# Designing a minibinder for ribosomal protein uL24

The starting design is an 81-residue minibinder that lays two helices against large ribosomal subunit protein uL24 from Haloquadratum walsbyi. Nothing here is measured experimentally: structures and binding outcomes alike are computational predictions.

Target sequence: MSKQPRKQRTRTETAPLHERQRAVRATLSDELREEYGQRNVRVNAGDTVEVLRGDDAGHEAEVVTVDLTETVIHVEDVTIEKADGEEVPRPLDSSNLRVTELNLEDSKREARLEEGDEQ

Starting design: SEEEEEELFFLQKMVAGALEDLELLRAGSENTKPEHALRFVKITIDNVEDAPISEEDKERLLSIAYEIRDRIKEIIAERNQ

Modelled complex:
Amino acid sequence: MSKQPRKQRTRTETAPLHERQRAVRATLSDELREEYGQRNVRVNAGDTVEVLRGDDAGHEAEVVTVDLTETVIHVEDVTIEKADGEEVPRPLDSSNLRVTELNLEDSKREARLEEGDEQ
Amino acid sequence: SEEEEEELFFLQKMVAGALEDLELLRAGSENTKPEHALRFVKITIDNVEDAPISEEDKERLLSIAYEIRDRIKEIIAERNQ
């Protein structure tokens, strides 16, 4: 009858994922707000964002990574140097970003945006 | 509602960032530009003003954000003298 004795480990992620997803939302530019009728959006890799505050304020770049485990965003060319000299991406909070271009390669995302559904 | 709670969560993070900017400016951080901090808190205010949240929460967040904005304006004025 039962097919998967280990399935219980994979089910504990649903509630934390929802909470993590809301932690990676960013405001939309005025142009995008007018176009899609939405105030903010979950950031996706490939989006173009402007950094609004911090050491890198004013930097505009493509999103490379959305880390849902740490709820941080990595963008092109924004790095920090660790004590050992290694450069790693500076973790950015999505509330400090503004999306200026959307990556619409995912047609499900595009459809939800055009219908006014947030994802 | 859930949508209201999510928007409030987002806006609280923006206000917290604006407050952090003010604290860094007060501490003399050279990496925090007052003009950038002012721009960010103004964006925050715009986001709160039109937000689909309760009027009570809106008034509370705006009161905080306006004070942050005014303090940053004072810092800019002091540095331009």

On helix 1, binder F10 rests against target R25, A26, T27, N40 and S95. Binder K13 forms a salt bridge with target D93, and binder E20 and D21 pair with target R53. On helix 2, binder F40 and I43 cover target L52, while binder N47 hydrogen-bonds to target T27 and R33.

## The helices and their loops

Q: I need a binder at least as good as the incumbent, the best design so far. Does M14→H + N47→Q clear that bar?

A: No, its predicted binding falls short of the starting design's. On helix 1, binder M14 only grazes target S95, whereas histidine packs against it and bonds to its backbone. On helix 2, the longer glutamine loses asparagine's hydrogen bonds to target T27 and R33. Either replacement could be responsible.

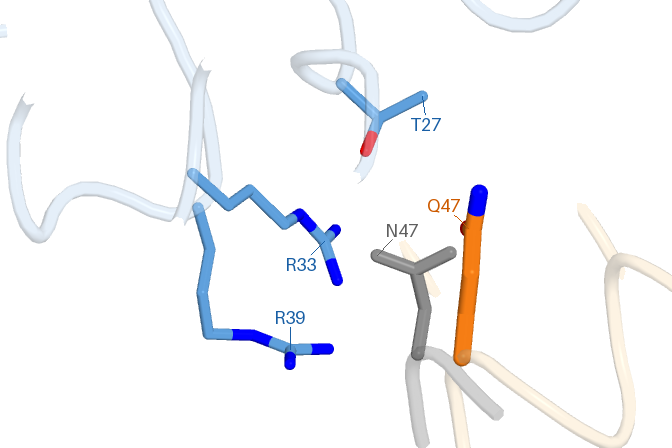
Binder N47→Q is shown near target T27, R33 and R39, with the old side chain gray, the new one orange and target residues blue. Dashes in these pictures mark polar contacts in a single prediction; the text follows the consensus of the predictions, so the two can differ.

Q: How would you characterise the binding outcome of N31→T + P52→E?

A: Predicted binding improves, and this variant becomes the incumbent. Both positions lie in loops. Threonine touches target D55 more lightly than asparagine does, and glutamate, replacing a proline that brushes target R39, sits near the like charge of target E118. These contacts do not explain the gain, though a new salt bridge from binder E6 to target R42 may contribute.

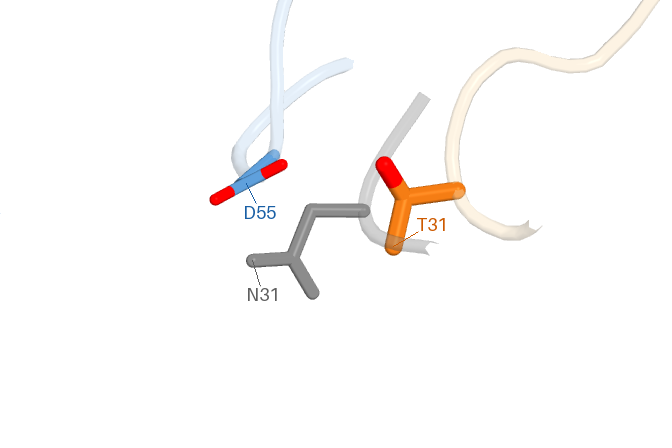
Binder N31→T is shown beside target D55.

Q: What is the call on E7→D: keep, cut, or indifferent?

A: Cut; modelled binding worsens. Binder E7, on helix 1, skims target N40, while the shorter aspartate hydrogen-bonds to target Q119. The cost may arise nearby, as binder E6 loses its bridge to target R42 and binder E3 approaches the negative charge of target E118.

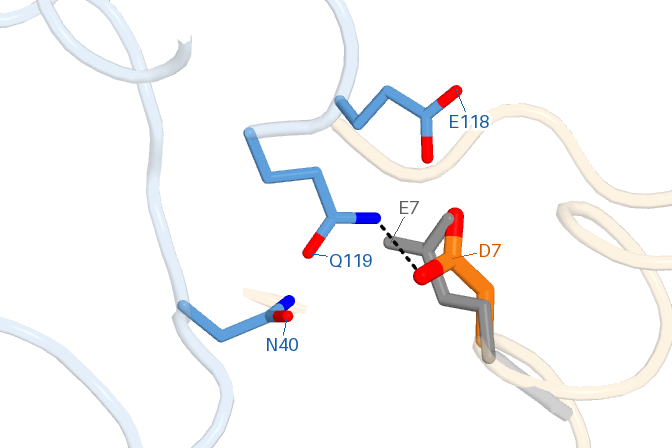
Binder E7→D is shown with target N40, E118 and Q119.

Q: How should F10→E rank against the incumbent?

A: Below it in predicted binding. The ring's packing against target R25, A26, N40 and S95 gives way to a hydrogen bond with target S94, and the binder shifts its pose. Glutamate probably suits this patch poorly because it removes nonpolar surface and brings negative charge close to target D93.

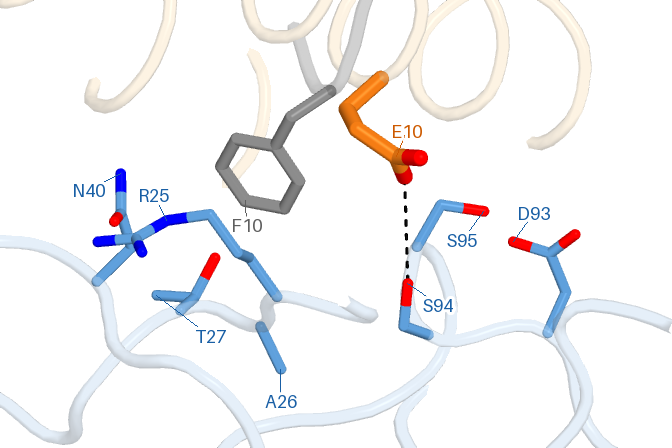
Binder F10→E is shown among target R25, A26, T27, N40, D93, S94 and S95.

Q: Does N47→M undermine what the incumbent already does well?

A: No, it is predicted to keep pace, and the incumbent stays. Asparagine's hydrogen bonds to target T27 and N40 are exchanged for methionine packing against target T27, R33 and R39. Arginine has a nonpolar stem as well as a charged tip, so packing may compensate for the lost bonds.

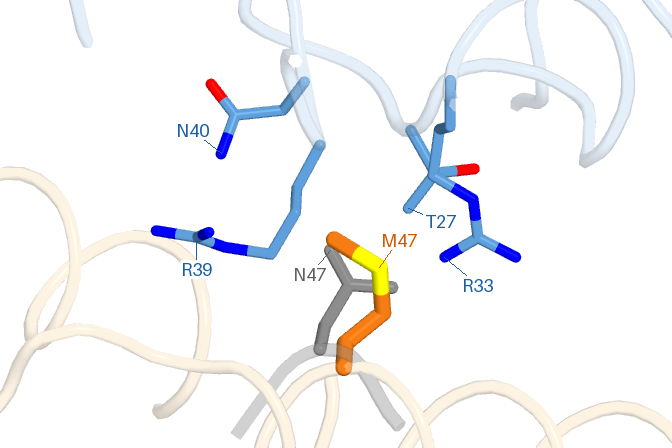
Binder N47→M is shown with target T27, R33, R39 and N40.

## Helix 1 and the adjoining face of helix 2

Q: Is E6→N + E7→D + F9→Y a good idea or a bad idea for binding?

A: A bad idea; computed binding drops. Binder N6 still touches target R25 but lacks glutamate's salt bridges to target R25 and R42. Binder D7 hydrogen-bonds to target N40, and binder Y9 extends the ring's contact from target A23 to R22. E7→D is a plausible culprit because it also loses alone, but this variant cannot separate the effects.

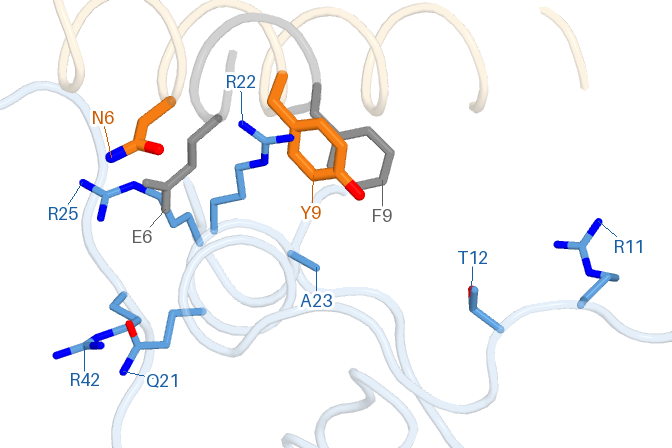
Binder E6→N + F9→Y is shown with target residues including R22, A23, R25 and R42.

Q: Is E2→D + F10→W + D46→M at least as good as the incumbent?

A: Yes, it matches it in predicted binding, without displacing it. Tryptophan covers phenylalanine's patch, reaches target T27 and bonds to the backbone of target R25. Binder position 2, previously free of lasting contact, pairs with target R20, while position 46 on helix 2 gives up its salt bridge to target R33. Gains and losses may cancel.

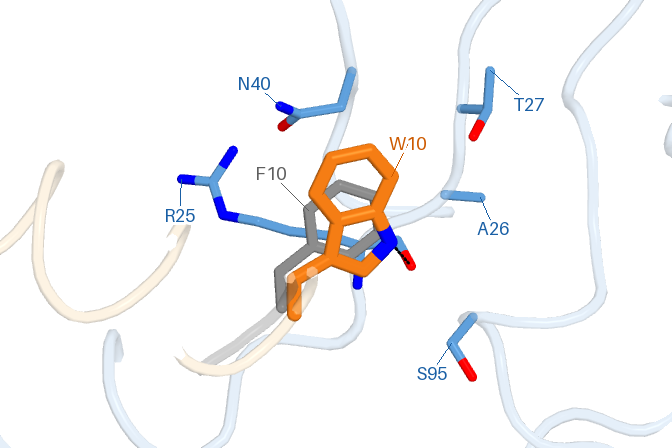
Binder F10→W is shown among target R25, A26, T27, N40 and S95.

Q: What is the binding outcome of F9→E + F40→Y + N47→D?

A: Modelled binding is unchanged, so none is carried forward. Binder E9 trades packing against target A23 for a salt bridge with target R22. Binder Y40 stays on target L52 and R53 and adds a bond to the backbone of target S95. Binder D47 keeps the bond to target T27 and pairs with target R33 and R39. The added polar contacts bring no net gain, perhaps because polar groups must shed water to make them.

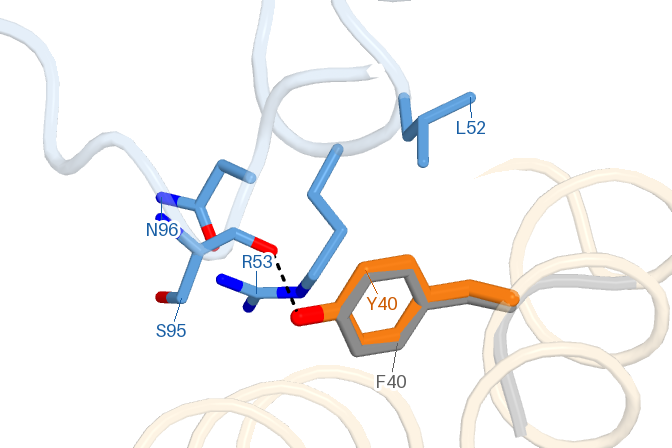
Binder F40→Y is shown with target L52, R53, S95 and N96.

Q: Keep, cut, or indifferent on E2→W + E6→W?

A: Cut; binding is expected to weaken. Binder W2 finds new contacts with target E13, H18 and Q21, but binder W6 retains only packing against target R25, losing the salt bridges to target R25 and R42. Binder F10 also slips off target A26 and N40, suggesting that the added bulk disturbs how helix 1 sits.

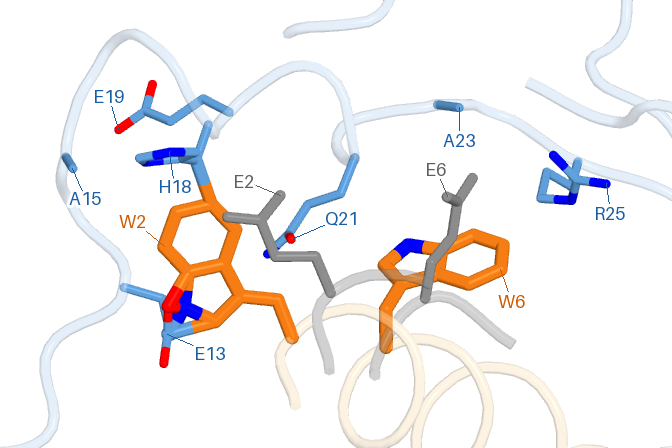
Binder E2→W + E6→W is shown with target residues including E13, H18, Q21 and R25.

Q: Where does F10→L rank against the incumbent?

A: Above it in predicted binding, making it the new incumbent. Leucine lets go of target R25 but keeps target A26, N40 and S95. Elsewhere, binder N47 bonds to target R33 and binder E52 pairs with target R39. Unlike glutamate, leucine keeps this position nonpolar, and being smaller than phenylalanine may help the binder settle.

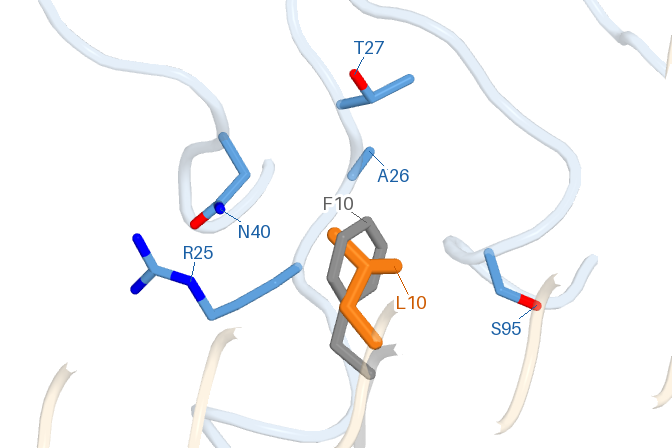
Binder F10→L is shown among target R25, A26, T27, N40 and S95.

## The arginine-rich edges

Q: Does E6→N + F9→Y + T31→K undermine the incumbent's strengths?

A: No, it is predicted to build on them, and all three replacements are carried forward. Binder N6 swaps salt bridges with target R25 and R42 for a hydrogen bond to target R22. Binder Y9 lies against target R22 and A23 as phenylalanine does, and binder K31 merely brushes target G54 and D55. The same replacements at 6 and 9 lose when combined with binder D7 and F10, so their context appears to matter.

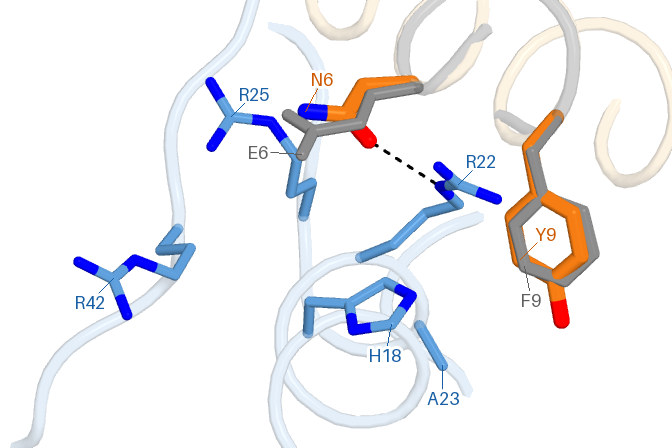
Binder E6→N + F9→Y is shown with target H18, R22, A23, R25 and R42.

Q: Y9→E + K42→Y + N47→D: good idea or bad idea?

A: Neither, really. Computed binding holds steady, and the incumbent remains. Binder E9 and D47 gain salt bridges to target R22 and R33 respectively, while position 42 on helix 2 makes no lasting contact either way. Lost bridges from binder K13 to target D93 and from binder D50 to target R33 may offset the gains.

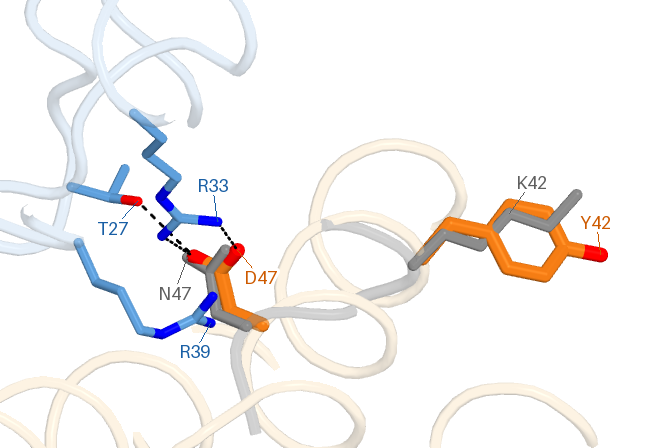
Binder K42→Y + N47→D is shown with target T27, R33 and R39.

Q: Does the binder variant R39→P + E52→W clear the bar set by the incumbent?

A: Yes, it draws level in predicted binding, though it is not adopted. Proline in helix 2 removes both a salt bridge to target E50 and a like-charge encounter with target R98, which may balance out. Tryptophan at binder position 52 keeps the packing against target R39 without the salt bridge.

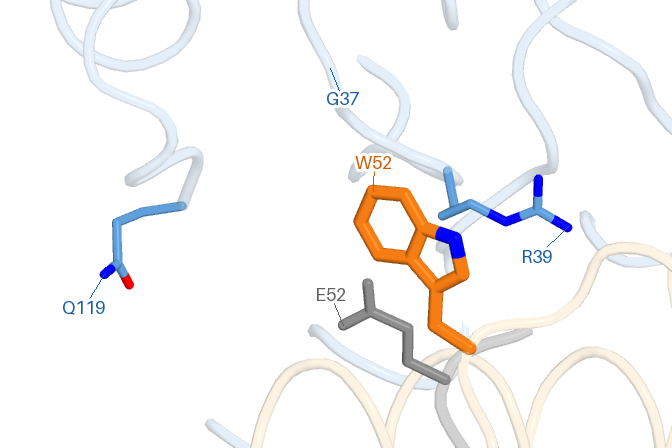
Binder E52→W is shown with target G37, R39 and Q119.

Q: How would you describe the binding outcome of N6→E?

A: Predicted binding is impaired, so asparagine stays. Glutamate recovers its salt bridges to target R25 and R42 but loses the hydrogen bond to target R22, and binder E5 loses its own bridge to that arginine. This variant isolates position 6, where a neutral amide may fit better between the binder's acidic E5 and E7.

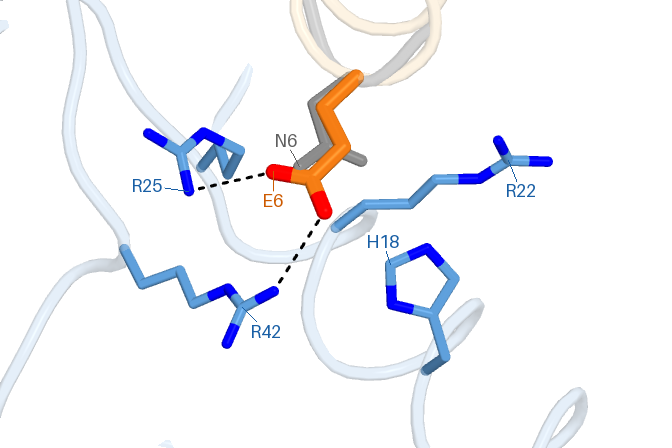
Binder N6→E is shown with target H18, R22, R25 and R42.

## The whole interface

The best design carries E6→N + F9→Y + F10→L + N31→K + P52→E. It is predicted to bind far better than the start, and its interface is modelled with confidence.

Final design: SEEEENELYLLQKMVAGALEDLELLRAGSEKTKPEHALRFVKITIDNVEDAEISEEDKERLLSIAYEIRDRIKEIIAERNQ

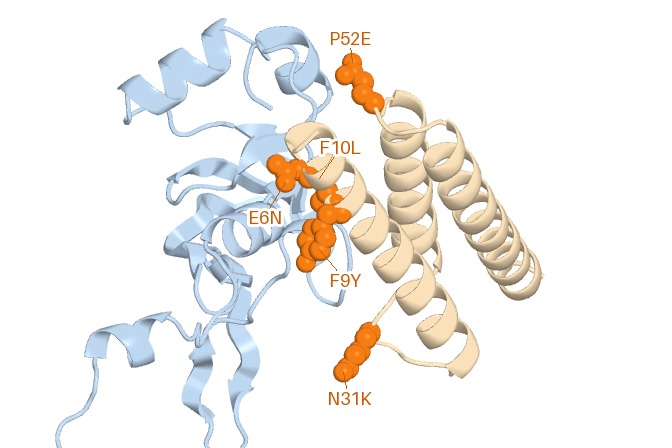
The final complex is shown with the target pale blue, the binder pale orange and side chains that differ from the start as orange spheres.

The predictions favor a moderately sized nonpolar side chain at binder position 10, against target A26, T27, N40 and S95, and asparagine over glutamate at position 6, beside target R22. Single replacements support both choices. Binder Y9, K31 and E52 arrive only in combinations, so their individual worth is uncertain.

The modelled interface also rests on binder K13 pairing with target D93, the acidic binder E20 and D21 meeting target R53, and the nonpolar binder F40 and I43 covering target L52, though none is tested alone. Binder position 47 appears to accept either hydrogen bonding or packing near target T27.

The predictions argue against glutamate at binder position 10, aspartate at 7, and paired tryptophans at 2 and 6. Although this surface is rich in arginine, they favor a good fit along helix 1 over simply adding salt bridges.